Student: What is the target, and where does the binder sit?

Tutor: It is a DUF4926 domain-containing protein from Rhodospirillales. The site combines an acidic loop with strands bearing aromatic side chains. All structures and binding changes here are computed, not measured.

Student: The target sequence is: MSRHELPPRDDANRRLGIAIGWDRPLNTYFVQVLDPTRDEEEPGFEILWKGTAFGEILSVDDAIALVAPWAEIPTDLRVLLILDRIRTA

The starting antibody Fv is: VH: QVQLVQSGAEVKKPGASVKVSCKASGYTFIARYIHWVRQAPGQGLEWMGRINRNNGEAKYAPRLQDRVTMTRDTSTSTVYMELSSLRSEDTAVYYCARKIFSPPRPEYVWGQGTTVTVSS VL: DVVMTQSPLSLPVTLGQPASISCKSSQSLSEEELKERSNWFQQRPGQSPRRLINKASNRASGVPDRFSGSGSGTDFTLKISRVEAEDVGVYYCMQLGPDPSTFGQGTRLEIK

Predicted structure:
């Protein structure tokens, strides 16, 4: 499994934990946006968590689009994510 | 990668106290609660309480609240559970547990357990 | 306080046969709240407990698809479609929050 922590898009999102990666056992990209300032038992803690089922997200561009509202997207991220999937046999 | 490491086994006499530690190692997206659960020999799991490691607030199981205290040390990422006025029925394995947010879904990570034996 | 009641407490099963464990909560939460907070844990002999199911029906990472959870209201069920030798252990239902969190008494699954 690969995991890239992404910088927040702006100061309003600075508190957020933002991640994207490739999950080889589930054959899916995953995206995760969490608010650790909230209680993990409260509704607002998990803002976004996709890529939790087998084969759910196979397009790298779909994965990036899901996380983009909260994160600044590095110019090389797309290539790194493609390589993550390819490198994992 | 997230690990909860507990202090070693303890042997105590009735009436004494025991303090068990639980140290978390390195995660940036961690839950604030550490739960404590014990299991007497041949018995089921008993929830003892939880502590919010960010602010130190604790909640205890009602049947234990007069004897249990949970504290934290933020500088070492360690929480403690202290059980006083020990009895033979407090003989158990004591676990700390924490929710983690690793893909694909939230999971609970358990410490290795700390055996506390209370014998006269 | 919420009490979680499991049945059966002892469950001998022949290898390859199905198994079913029931859990009943003493306090009615909305179906959505109870589903959100219901978990199933497995404890193999000599090991720490491990979560099998969260949110009543979601399998945890690495849990085989022969395990399934279901339920609504106050009643929840864990099913094993085909019991294997590695499934021996004690199974707990658990409700996380409201405070305090509670476990069922456990169901010991054994191969007969």

Tutor: Numbering is sequential along each chain. H: and L: mark the binder's heavy and light chains; target residues have no prefix.

Student: The first step pairs H:Y33->G with L:D99->S. The tyrosine lies against D39, E40 and E41; the aspartate has no steady contact. How does predicted affinity change?

Tutor: It rises, and both edits are kept. The pose shifts, H:G33 retains a backbone hydrogen bond to E40, and new bonds join L:S99 to E41 and H:N52 to D39. Removing bulk, negative charge or both may suit this acidic loop.

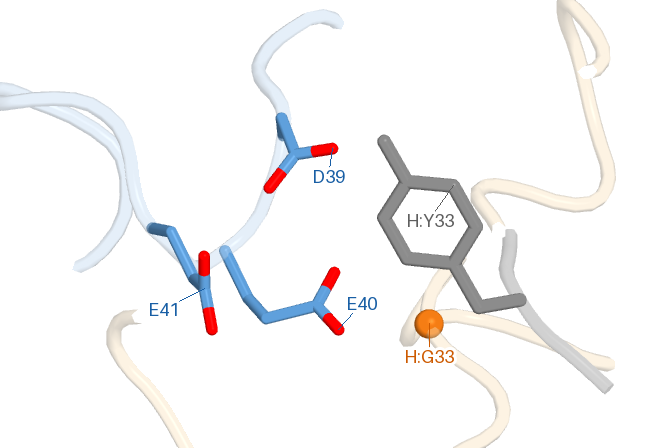
H:Y33->G beside D39, E40 and E41, with the old side chain gray, the new orange and target residues blue. Dashes in these pictures mark polar contacts in a single prediction; the text goes by what most predictions agree on, which may be fewer bonds.

Student: H:R32 hydrogen-bonds to the backbone of P36 and T37, and L:N58 to T52. Should I prioritize H:R32->F with L:N58->F?

Tutor: No, predicted binding falls far below the best design so far. In a shifted pose, H:F32 rests on P36 and F45, while L:F58 loses contact. Phenylalanine's inability to make those bonds probably matters.

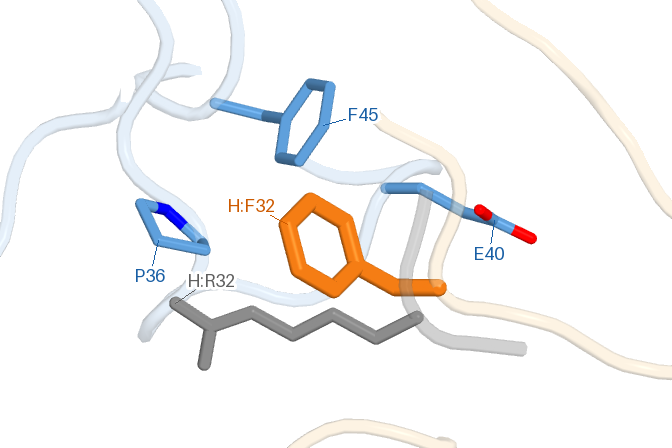
H:R32->F near P36, E40 and F45, with the old binder overlaid on the new pose.

Student: H:S102 grazes Q32 and W49. Is binding diminished with H:S102->D?

Tutor: Yes, predicted binding is greatly diminished. No reliable pose emerges, so contacts cannot explain it, though added negative charge may suit this acidic target poorly.

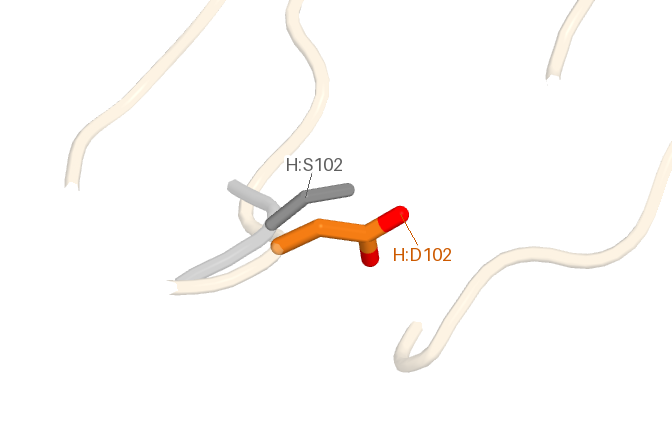
H:S102->D, with no target residue close enough to draw.

Student: H:P103 sits against R3, F30 and Q32, and L:N58 bonds to T52. What happens with H:P103->L and L:N58->W?

Tutor: Binding probably deteriorates. The tryptophan meets W49 and T52, but the leucine only skims the surface. Losing proline's fit or asparagine's bond could be responsible.

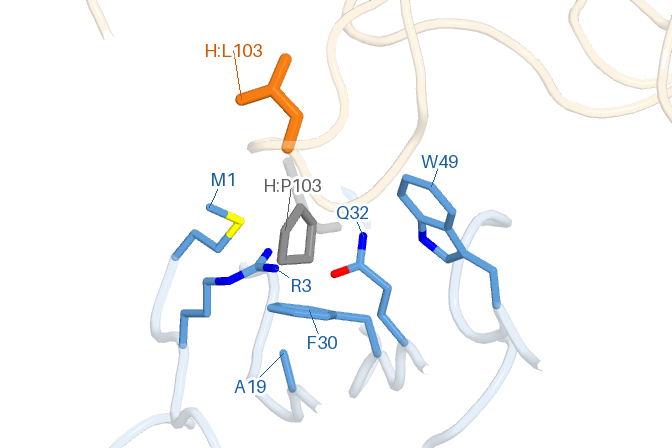
H:P103->L among M1, R3, F30, Q32 and W49.

Student: H:G33 bonds to E40 through its backbone; H:A58 has no stable contact. Is binding gained or reduced with H:G33->Y and H:A58->T?

Tutor: Reduced, in the prediction. Tyrosine again touches D39, E40 and E41, while threonine stays clear. Glycine may let the loop settle better despite touching less, though this step does not isolate it.

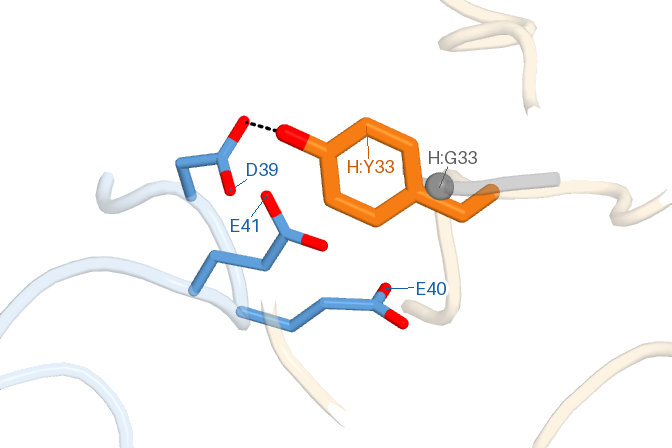
H:G33->Y beside D39, E40 and E41.

Student: Weaker or stronger: H:G33->Y, again at E40, with H:P106->G, where proline leans on W49?

Tutor: Predicted to be much weaker, with no dependable pose. The drop exceeds the previous step's, suggesting that proline's packing or stiffness matters.

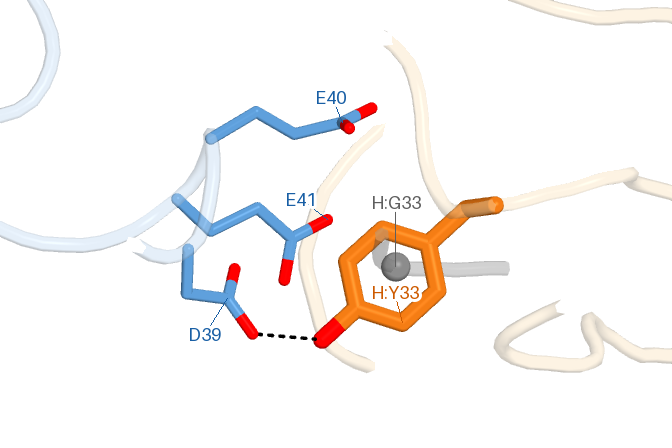
H:G33->Y with D39, E40 and E41.

Student: H:A31 just brushes E40. Describe the change in predicted affinity from H:A31->G.

Tutor: It rises, and the edit carries forward. Glycine also only brushes E40, but neighboring H:I30 now reaches L34. Extra backbone freedom may help seat the isoleucine.

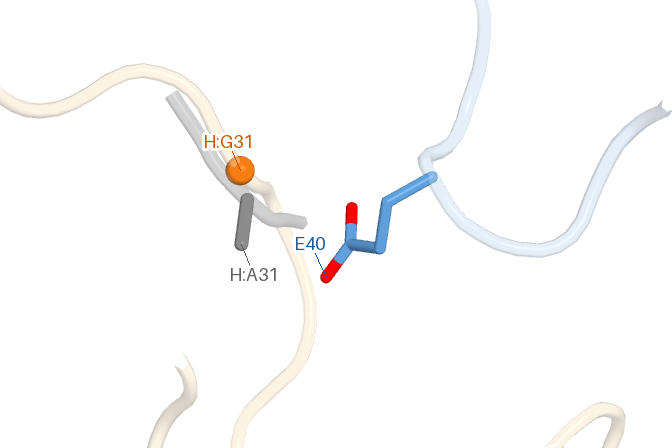
H:A31->G near E40.

Student: H:S102 lightly touches Q32 and W49, as L:G97 does E41. Should I prioritize H:S102->A with L:G97->H?

Tutor: Yes, predicted binding rises, making this the best design so far. Alanine's contacts remain light, while histidine lies against E40 and E41. Salt bridges also form from H:K59 to E41 and L:K35 to E46. Fuller engagement of these glutamates probably helps, but neither edit can take sole credit.

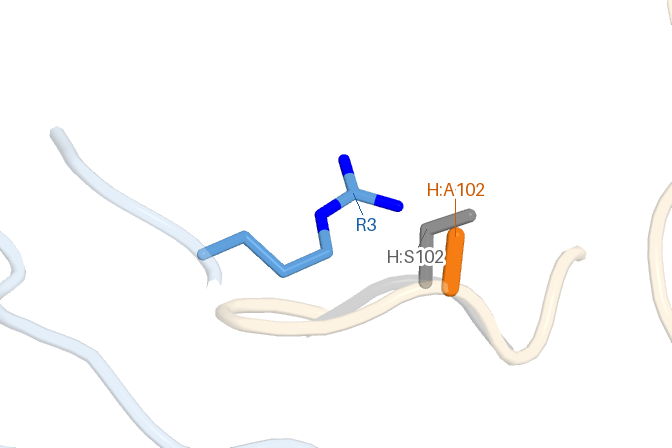
H:S102->A near R3.

Student: H:P106 rests on W49, and L:H97 on E40 and E41. Is binding diminished with H:P106->G and L:H97->G?

Tutor: Yes, severely, in the model. Both glycines hardly reach the target, and both lysine salt bridges disappear. Lost packing and looser loops are plausible causes.

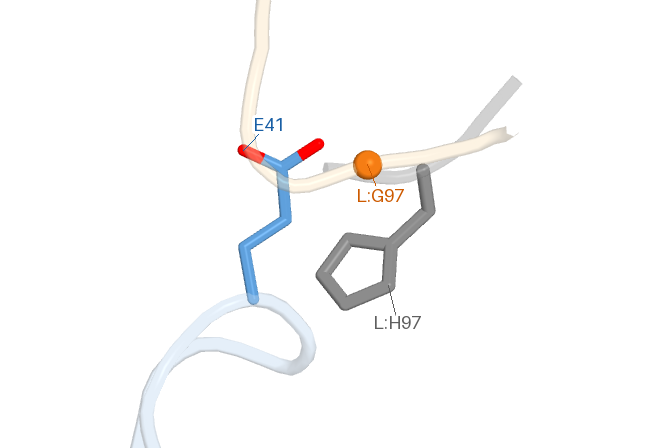
L:H97->G near E41, with the old binder overlaid on the new pose.

Student: What happens with H:G33->D, where glycine's backbone bonds to E40?

Tutor: Binding probably deteriorates sharply. That bond survives, but aspartate sits near D39 and E40, the pose shifts, and H:R50 loses its salt bridges to E40 and E41. Charge repulsion is the likely reason.

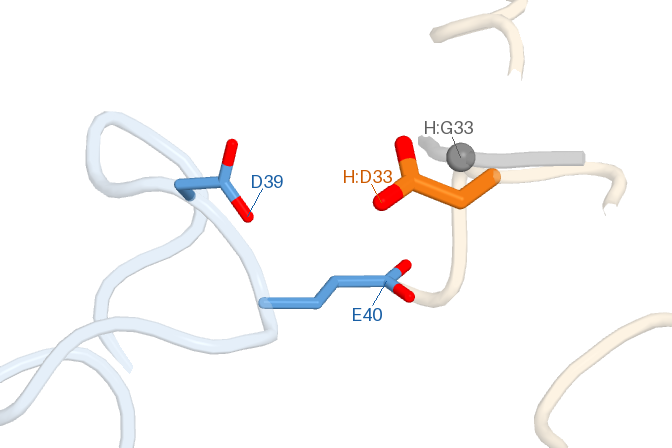
H:G33->D near D39 and E40, with the old binder overlaid on the new pose.

Student: L:S57 skims L26 and F54. Is binding gained or reduced with L:S57->R?

Tutor: Neither; predicted binding is about unchanged, so serine stays. Arginine finds no lasting partner, suggesting that positive charge needs the right placement to help.

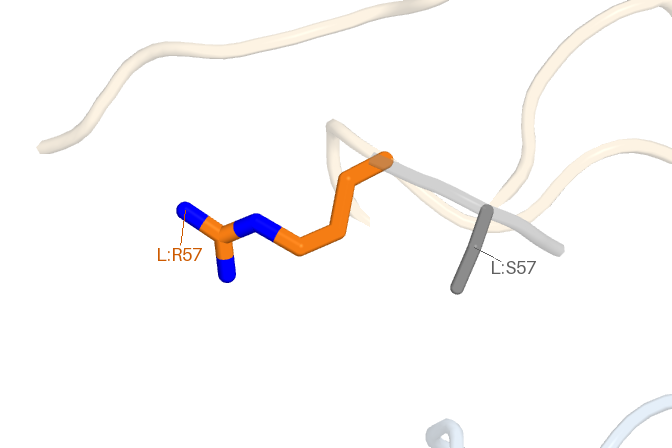
L:S57->R, with the old binder overlaid on the new pose and no target residue close enough to draw.

Student: H:H35 grazes E41, and L:P98 presses against it. Weaker or stronger: H:H35->N with L:P98->H?

Tutor: Weaker, by prediction. Neither replacement holds a contact, and L:H97 comes away from E40 and E41. Proline may shape this light-chain loop, although the other edit could contribute.

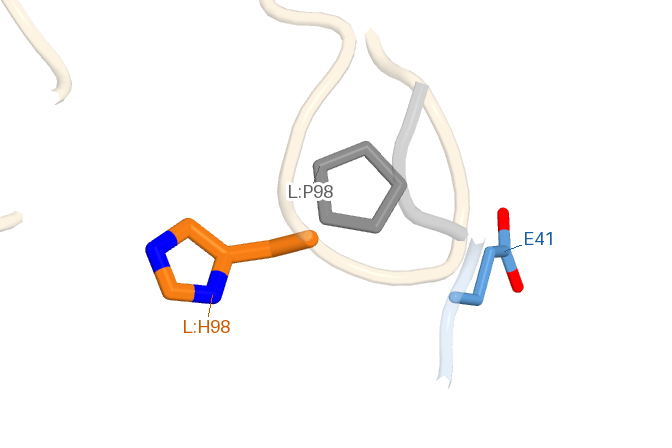
L:P98->H near E41.

Student: H:R50 forms salt bridges with D39, E40 and E41, and L:S99 hydrogen-bonds to E41. How does predicted affinity change with H:R50->N and L:S99->T?

Tutor: It falls steeply. The pose shifts, asparagine scarcely reaches E41, and threonine disengages. New links from H:H35 to E41 and H:K59 to D39 apparently cannot replace the lost ones.

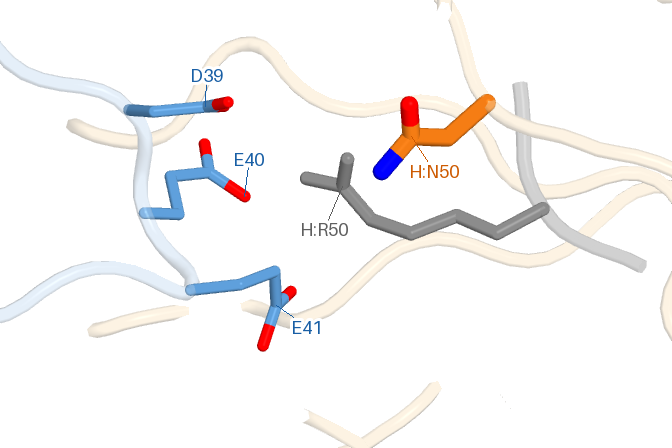
H:R50->N beside D39, E40 and E41.

Student: H:I30 nestles against L34, P36 and F45; L:N58 touches L26 and bonds to T52's backbone. Should I prioritize H:I30->P with L:N58->I?

Tutor: There is no particular reason to; predicted binding is about level, and neither edit is kept. Proline covers the same patch, and isoleucine retains L26, so the T52 bond appears dispensable here.

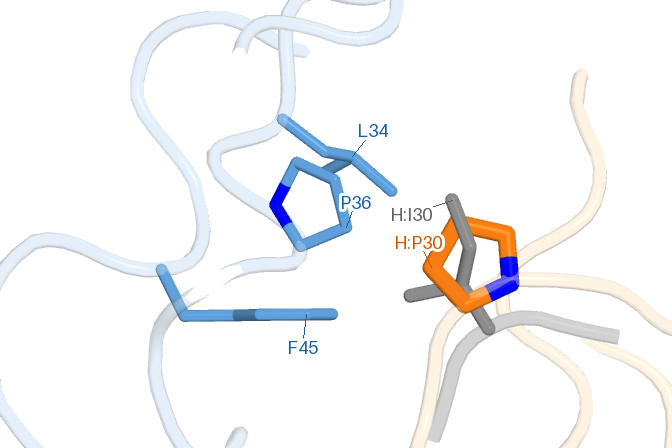
H:I30->P against L34, P36 and F45.

Student: H:I30 covers that patch, while H:R105 pairs with D23 and lies along P25 and L26. Is binding diminished with H:I30->V and H:R105->D?

Tutor: Yes, a large loss is predicted. Valine loses the patch, aspartate merely grazes W49, and H:P103 leaves R3 and Q32. Charge reversal and reduced hydrophobic contact may both count.

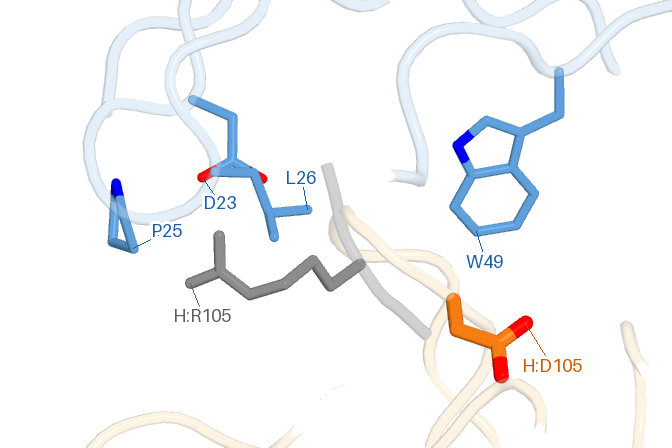
H:R105->D with D23, P25, L26 and W49.

Student: H:N52 hydrogen-bonds to D39. What happens with H:N52->R?

Tutor: Binding probably deteriorates greatly. There is no trustworthy pose to explain why; arginine may be too large here despite its complementary charge.

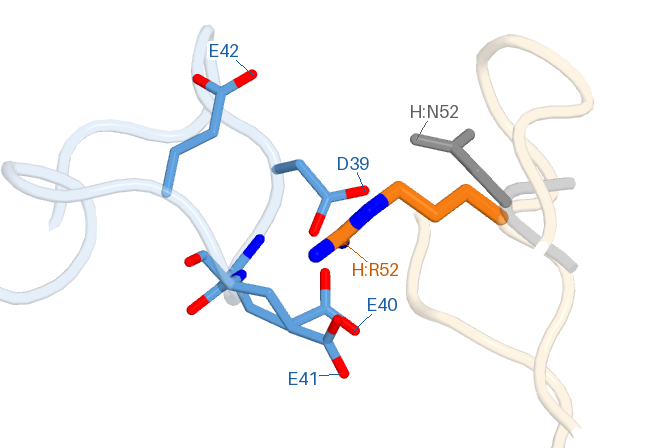
H:N52->R near D39, E40, E41 and E42, with the variant overlaid on the earlier pose.

Student: H:R32 bonds to the backbone of P36 and T37, and L:K35 pairs with E46. Is binding gained or reduced with H:R32->K and L:K35->S?

Tutor: Much reduced, in the prediction. Lysine bonds to the backbone of P36 and R38 instead, serine loses E46, and H:K59 loses E41. Arginine's bonding geometry, the salt bridges or both may matter.

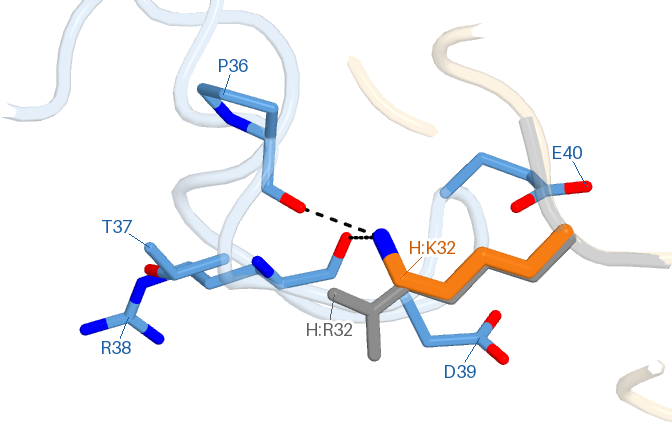
H:R32->K beside P36, T37, R38, D39 and E40.

Student: L:P98 rests on E41, and L:S99 bonds to it. Weaker or stronger: L:P98->S with L:S99->E?

Tutor: Modelled binding is weaker. L:S98 makes no steady contact, and L:E99 puts negative charge beside E41. Repulsion and lost packing are both plausible.

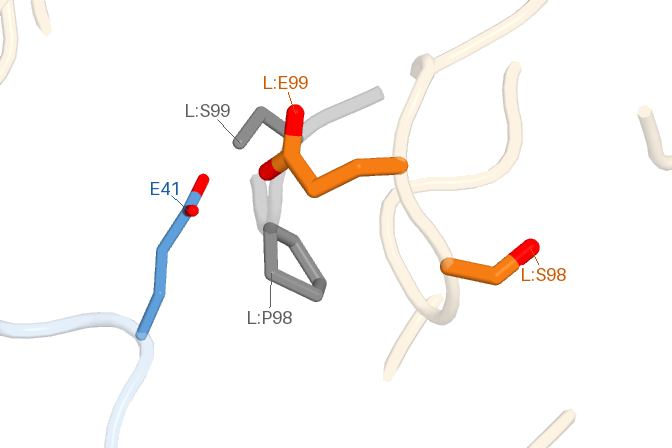
L:S99->E and L:P98->S near E41, with the old binder overlaid on the new pose.

Student: Which design ranks best overall?

Tutor: The one carrying H:A31->G, H:Y33->G, H:S102->A, L:G97->H and L:D99->S. Its interface is confidently modelled, and its predicted binding is far better than the start's.

Its sequence is: VH: QVQLVQSGAEVKKPGASVKVSCKASGYTFIGRGIHWVRQAPGQGLEWMGRINRNNGEAKYAPRLQDRVTMTRDTSTSTVYMELSSLRSEDTAVYYCARKIFAPPRPEYVWGQGTTVTVSS VL: DVVMTQSPLSLPVTLGQPASISCKSSQSLSEEELKERSNWFQQRPGQSPRRLINKASNRASGVPDRFSGSGSGTDFTLKISRVEAEDVGVYYCMQLHPSPSTFGQGTRLEIK

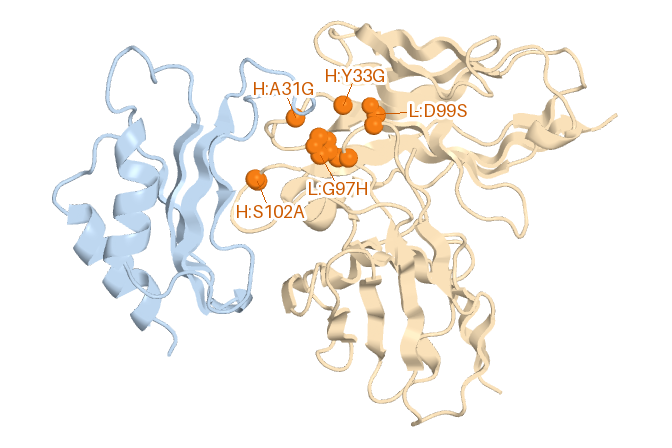
The final complex, with the target pale blue, the binder pale orange and side chains that differ from the start as orange spheres.

Student: What does this target want from a binder?

Tutor: Around D39, E40 and E41, the predictions favor positive H:R50 and H:K59, compact hydrogen-bond partners at H:N52 and L:S99, packing from L:H97 and L:P98, and glycine at H:G31 and H:G33. H:R32 holds the target loop's backbone, while H:R105 and L:K35 pair with D23 and E46.

They also favor nonpolar side chains on the hydrophobic surface: isoleucine or proline at H:I30, the H:F101 ring against F45 and W49, and H:P103, H:P104 and H:P106 across F30 and W49. Many edits come in pairs, so individual roles remain inferences.

The predictions disfavor acidic replacements near the acidic loop or at H:A102 and H:R105, bulk at H:G33 or H:N52, and replacing the contacting prolines.